The target was a DUF600 domain-containing protein from Gammaproteobacteria. The site on it combined a helical surface, neighboring strands and a loop rich in charged residues, and the binder was a nanobody, a single antibody domain with three variable loops, CDR1 to CDR3. All structures and binding outcomes described here were computed rather than measured.

Target sequence: MVTKDLEIVKEIFSLIESGIVFGYDYFCYEVEVGEGYMESVLTVEKDGVEVTDADTDFNSAKLYRLIKELRAEGKARGEEWLSFAISYRREGEVKTKFNY

Starting nanobody: EVQLVESGGGVVQPGGSLRLSCAASGFTVSDYIMYWYRQAAGIERELIASITFAGGKSYADSVKGRFTISRDNSENTMYLQMNSLRAEDTGLYYCVKLSSLFVDERDDSNNLHWGQGTLVTVSS

Predicted complex (target, then binder):
Amino acid sequence: MVTKDLEIVKEIFSLIESGIVFGYDYFCYEVEVGEGYMESVLTVEKDGVEVTDADTDFNSAKLYRLIKELRAEGKARGEEWLSFAISYRREGEVKTKFNY
Amino acid sequence: EVQLVESGGGVVQPGGSLRLSCAASGFTVSDYIMYWYRQAAGIERELIASITFAGGKSYADSVKGRFTISRDNSENTMYLQMNSLRAEDTGLYYCVKLSSLFVDERDDSNNLHWGQGTLVTVSS
Repeated sequence: MVTKDLEIVKEIFSLIESGIVFGYDYFCYEVEVGEGYMESVLTVEKDGVEVTDADTDFNSAKLYRLIKELRAEGKARGEEWLSFAISYRREGEVKTKFNY
Repeated sequence: EVQLVESGGGVVQPGGSLRLSCAASGFTVSDYIMYWYRQAAGIERELIASITFAGGKSYADSVKGRFTISRDNSENTMYLQMNSLRAEDTGLYYCVKLSSLFVDERDDSNNLHWGQGTLVTVSS
């Protein structure tokens, strides 16, 4: 990732992390972008229980805009991805994955 | 060059309090996920607290309600406030920074930058 992507990804992380209402031990946010659609799943694990419908209070419109910005930056340099994932386990590191 | 310098350790009676500091240089504390680890003699290092970019905090069950992680961005310093100390809290306390901000899922390298530690002894 280049410096501009890192700043956008930090904002995405912060928005998701602060918006998981009941906390987490692990989360994974996945987004797939196609013609005329964007679909996402947030997976949250807490106390050994993994769900995809955790309560969240983050601004979904802002998250969507950040995802579009990240994809636009990649497109501008010939690296347009089709899916993106970001995950974090509290005892580990923040991981990212891009599929082209 | 990344440097992490812990201070504030010492000898304290059970029920007492200490505040540990981690002065950071070579990076901005608020840009990273920061950790406190501790190590008692003969035991593996234990993650006890973390603070994220957004200021989200997490604690091990053994210290929850007694310890508070915080940071002061103007001083580029992280803190651990330790209250109601117990004999089992005795150990070497480390400030830790993740070496990379983000790691590609296919990249399995993971490096931590460790301070040298500050010793906390809880004894009557």

Residues are numbered sequentially along each chain, with no antibody numbering scheme. In the starting model, nanobody T52, F53 and A54 in CDR2 lay against the target's helical residues F13, S14 and E17. In CDR3, F102 nestled among target M1, L6, V9, K10, V94 and T96, while nanobody V103 and E105 made backbone hydrogen bonds along the target's V94 to T96 stretch. Each step mutated the baseline, meaning the best nanobody so far, and was compared with it.

Step 1 combined I33→F in CDR1 with K57→Q in CDR2, and the predicted effect was negative. I33 had rested against target Y88, while K57 had only grazed target R90. The variant could not be placed reliably on the target, so its contacts were unknown and neither mutation could be blamed individually. Both were dropped.

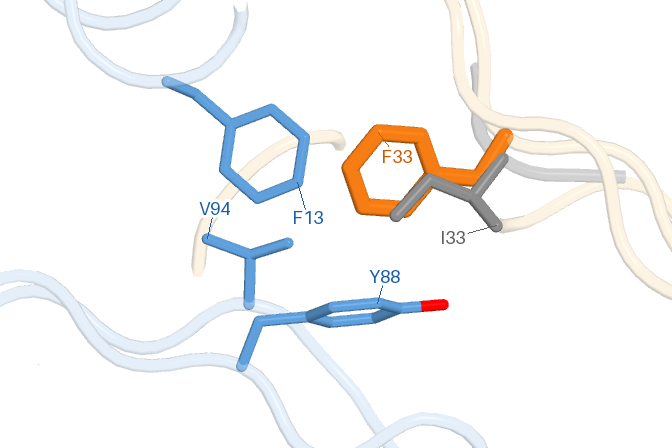
I33→F near target F13, Y88 and V94, with the old side chain gray, the new one orange and target residues blue. Here and below, any dashes link polar atoms that lie close in one sampled model; a bond that most other predictions lack is treated as absent in the text.

Step 2, D31→Q in CDR1, left predicted binding about the same. Aspartate had formed a salt bridge with target K10, whereas the neutral glutamine hydrogen-bonded to that lysine through its backbone. The charge pair therefore seemed dispensable, though the baseline kept D31.

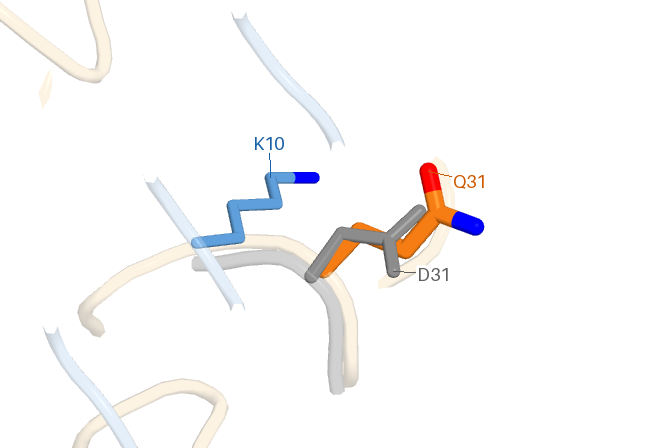
D31→Q beside target K10.

In step 3, the CDR2 pair T52→K and F53→L was predicted to weaken binding. Both original residues had contacted target F13, and T52 had also hydrogen-bonded to target E17. No dependable model of the new complex emerged. A long lysine may have fitted poorly, or leucine may have been a poor substitute for the aromatic ring, but the pair did not separate these possibilities and was set aside.

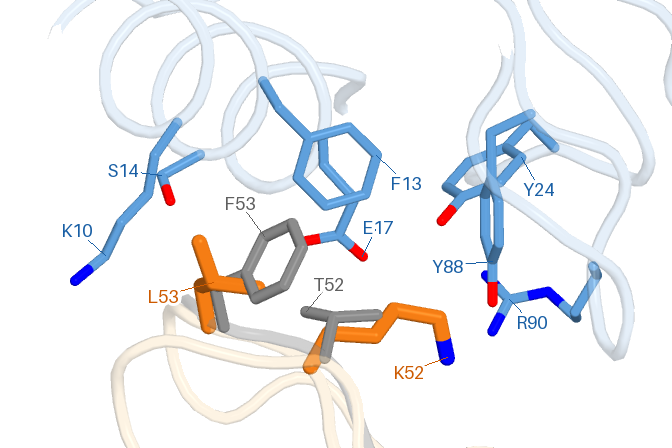
T52→K and F53→L among target residues including F13, S14, E17 and Y88.

Step 4 made L98→Q in CDR3 and gave a predicted gain. Leucine had pressed against target E93, while glutamine only brushed target E93 and V94. Taking a bulky hydrophobic group away from a carboxylate, which prefers water or polar partners, may have been worth more than the lost contact. Q98 entered the baseline.

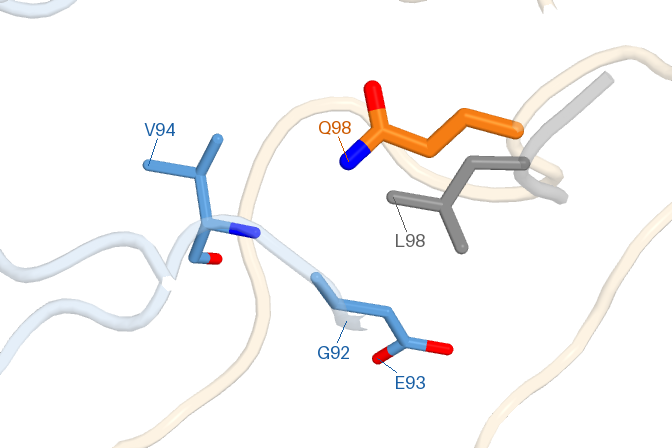
L98→Q beside target G92, E93 and V94.

Step 5 changed the same position, Q98→T, and was computed to be favorable. Threonine restored close contact with target E93, this time with a small, polar side chain. Elsewhere, nanobody Y35 gained a hydrogen bond to target Y88 and contact with target E91, and the backbone of nanobody S99 bonded to target E93. The benefit may thus have come partly from how the neighbors settled. T98 was carried forward.

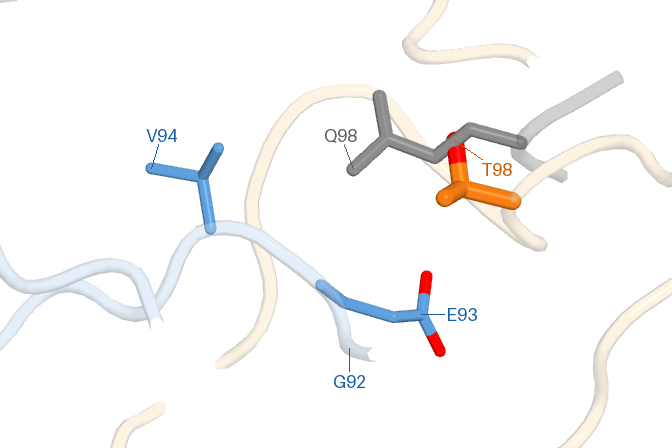
Q98→T beside target G92, E93 and V94.

Step 6, T52→I in CDR2, brought a large predicted loss and was discarded. Threonine had sat against target F13 and E17, hydrogen-bonding to the latter, and the variant had no trustworthy bound arrangement. Isoleucine branches as threonine does but is larger and lacks the hydroxyl. The result suggested a need for a compact hydrogen-bonding residue here, which would also fit the loss when lysine was tried.

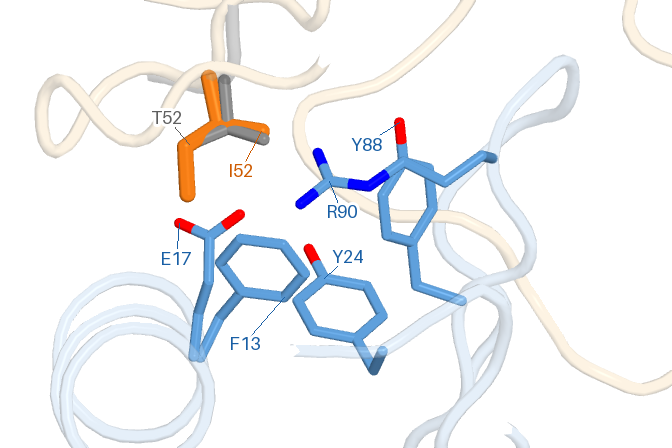
T52→I laid onto the earlier design's pose, with target F13, E17, Y24, Y88 and R90.

In step 7, E105→D in CDR3 was computed to be roughly neutral. Both acids made a backbone hydrogen bond with target T96 and lay against target K97. A bond between backbones need not depend on side-chain length, which probably explained the tolerance. The baseline retained E105.

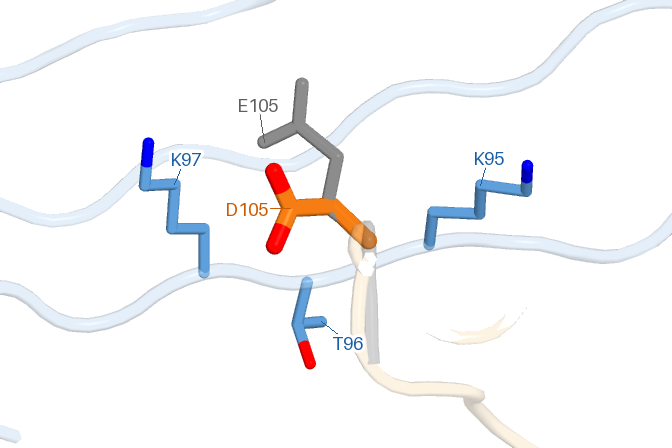
E105→D alongside target K95, T96 and K97.

Step 8 paired S58→F in CDR2 with R106→D in CDR3 and was expected to enhance affinity. Position 58 still contacted target R90, now with a broad ring of the kind that can lie flat against arginine. R106 had lacked a stable partner, but D106 formed a salt bridge with target K97. The backbone bond from nanobody S99 to target E93 was lost. Either mutation could have supplied the benefit, and both joined the baseline.

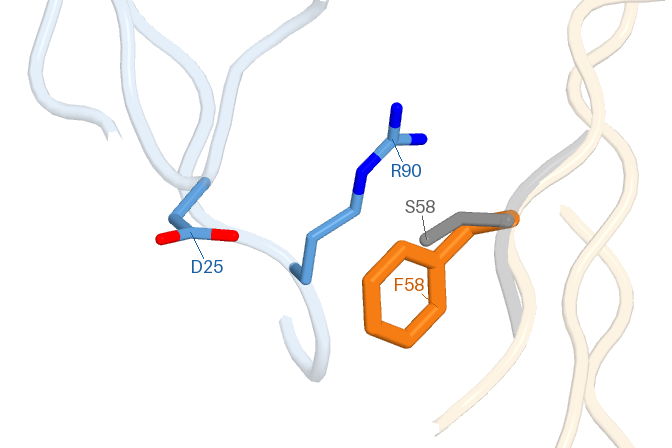
S58→F near target D25 and R90.

Step 9 introduced T98→Q, S109→E and N110→D together in CDR3, and the predicted effect was positive. Q98 again had only light contact with target E93 and V94, and E109 gave up serine's marginal contact with target E93. N110 had skimmed the target's E91 to E93 loop, whereas D110 formed a salt bridge with target K95, although it also sat near the like charge of target E93.

The wider interface shifted too. Nanobody Y37 bonded to the backbone of target E91, and nanobody S99 and L112 gained contacts with target E93. Nanobody D31 lost its bridge to target K10, and nanobody Y35 lost the contacts gained in step 5. Since threonine had earlier outperformed glutamine at 98, that reversal may simply have traveled with a helpful change, but no single mutation could be credited. All three were kept.

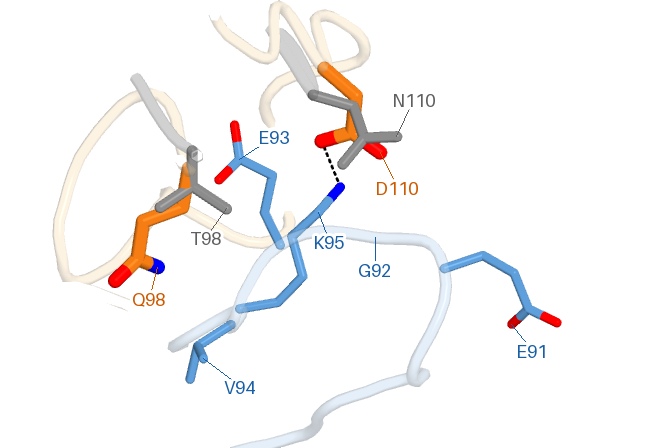
N110→D and T98→Q beside the target stretch from E91 to K95.

Step 10, S50→T in CDR2, was predicted to weaken binding greatly. Both residues made only glancing contact with target Y88 and R90, so the direct contacts did not explain it. Nearby, however, nanobody Y37, L47 and S99 lost interactions with target E91, R90 and E93, respectively. Nanobody D31 regained its salt bridge and nanobody F58 reached target Y24, hinting that one extra methyl group had shifted how the binder sat. S50 stayed.

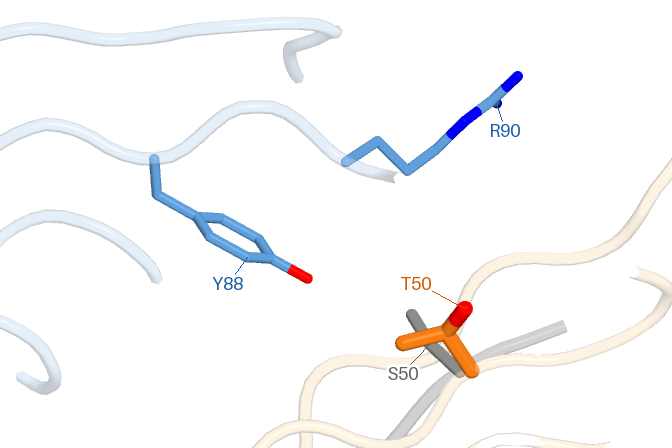
S50→T near target Y88 and R90.

Step 11 tried I33→F alone, and it was computed to be strongly unfavorable. Isoleucine had fitted against target Y88, and with phenylalanine no reliable complex was obtained. The larger, rigid ring probably lacked room. This mutation could therefore have accounted for the loss in step 1, although the baseline had since changed. I33 was retained.

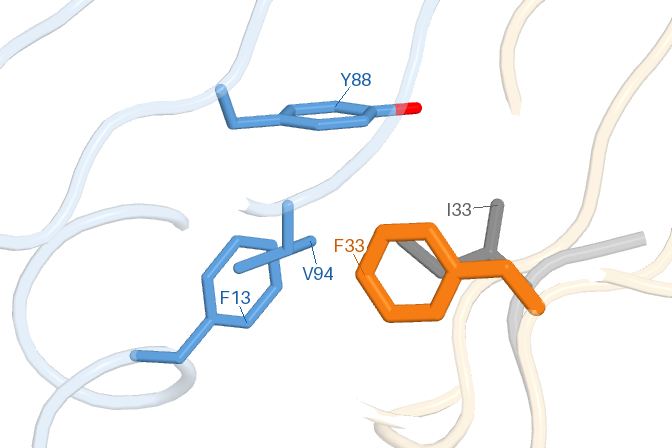
I33→F with target F13, Y88 and V94.

With K57→I in CDR2, step 12 produced a predicted gain. Isoleucine, like lysine, scarcely reached target R90, and the new contact appeared elsewhere, between nanobody A54 and target F13. Removing a positive charge near arginine may have helped, as might a subtle adjustment of the loop. I57 became part of the baseline.

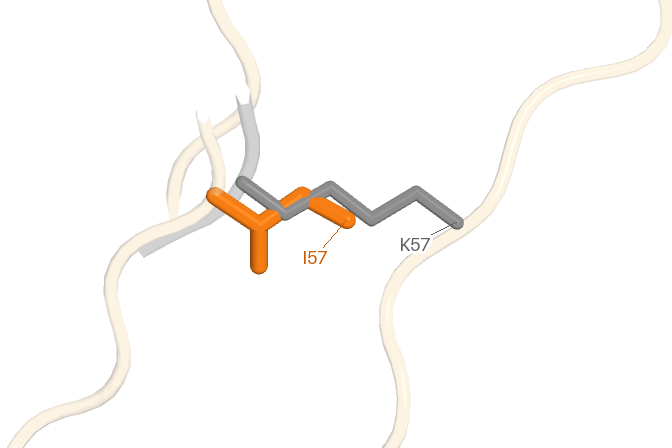
K57→I, with no target residue close enough to be drawn.

Step 13, D106→S in CDR3, made no appreciable difference to predicted affinity. The salt bridge with target K97 disappeared and serine found no lasting partner, so the bridge apparently contributed little. The gain in step 8 may instead have come from F58 or from removing R106. The baseline kept D106.

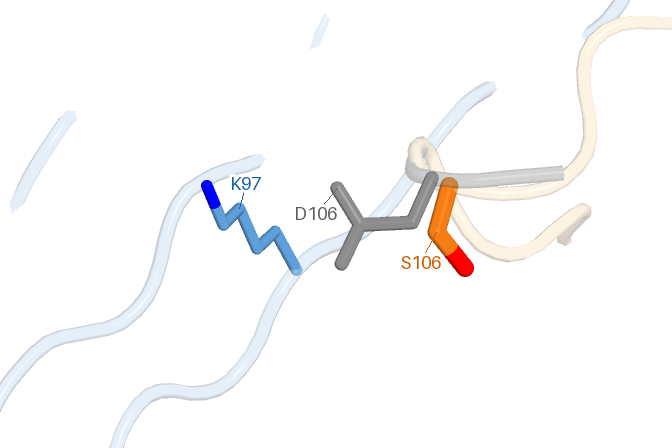
D106→S near target K97.

In step 14, Q98→A had an essentially neutral predicted effect and was not adopted. Alanine kept a faint contact with target E93 but none with target V94, and nanobody F102 lost contact with target I86. Glutamine's amide thus seemed unnecessary, suggesting that its earlier advantage came mostly from the removal of leucine.

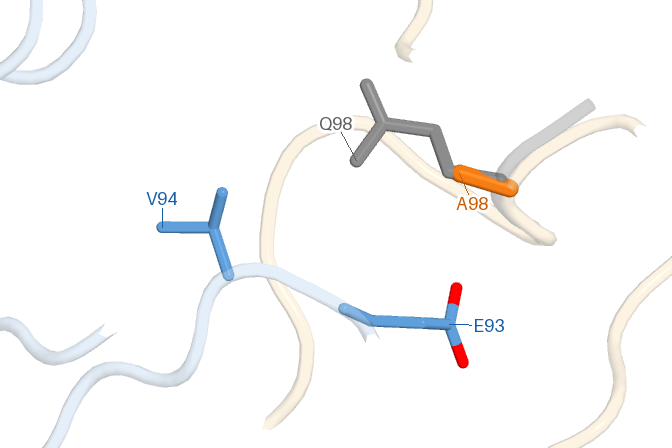
Q98→A beside target E93 and V94.

Step 15 made S50→M and was expected to reduce affinity sharply. Methionine made fuller contact with target Y88 and R90 than serine had, and nanobody D31 recovered its salt bridge. Yet nanobody Y37, L47 and S99 lost the same interactions as with threonine. Two chemically different, larger residues giving the same pattern suggested that added bulk here disturbed the fit against the target's loop. S50 again stayed.

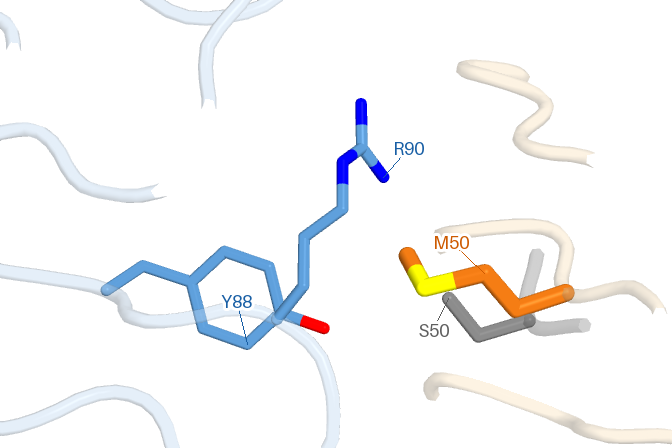
S50→M near target Y88 and R90.

Step 16, E109→S in CDR3, left computed binding much as it was, and the baseline stood. Neither residue held a persistent contact with the target, which suggested that S109→E had added little in step 9.

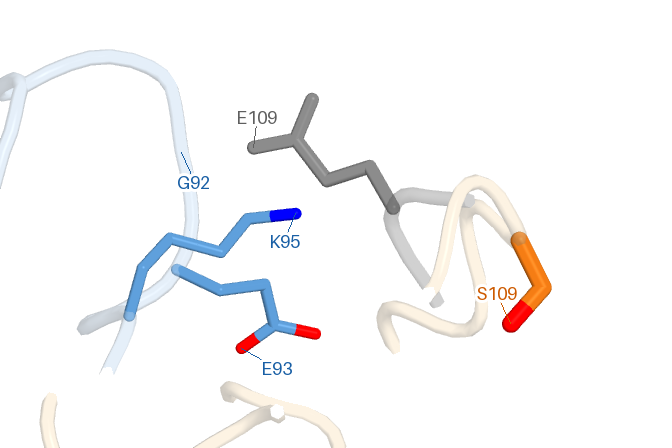
E109→S with target G92, E93 and K95.

The best design overall was the baseline established in step 12. It differed from the start by K57→I, S58→F, L98→Q, R106→D, S109→E and N110→D, which together gave a large predicted gain and a confidently modelled interface.

Final nanobody: EVQLVESGGGVVQPGGSLRLSCAASGFTVSDYIMYWYRQAAGIERELIASITFAGGIFYADSVKGRFTISRDNSENTMYLQMNSLRAEDTGLYYCVKQSSLFVDEDDDEDNLHWGQGTLVTVSS

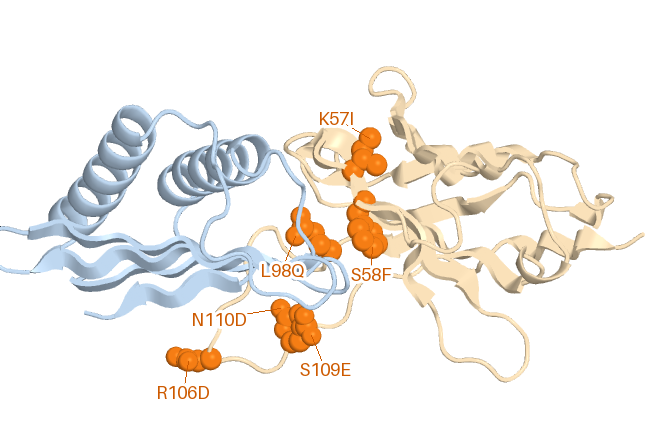
The whole final complex, with the target pale blue, the nanobody pale orange and the side chains that differ from the start as orange spheres.

The predictions favored a binder that covered the target's helical surface with F53, A54 and F102, paired its backbone with target V94 and T96 through V103 and E105, and held the target's R90 to E93 loop with Y35, Y37, L47, F58, S99 and L112. Most of these were never varied, so their importance was inferred from contacts alone. The clearest preferences lay around target Y88 and E17, where the nanobody did best with an aliphatic isoleucine at 33, a small serine at 50 and a hydrogen-bonding threonine at 52.

The predictions also favored isoleucine over lysine at nanobody position 57, and threonine, glutamine or alanine over leucine at 98. An aromatic residue at 58 and aspartates at 106 and 110 belonged to favorable combinations, without individual proof of benefit, while 31, 105, 106 and 109 tolerated the single substitutions tried. The changes to avoid were a phenylalanine ring at 33, added bulk at 50 and replacing threonine at 52 with a larger residue lacking its hydroxyl.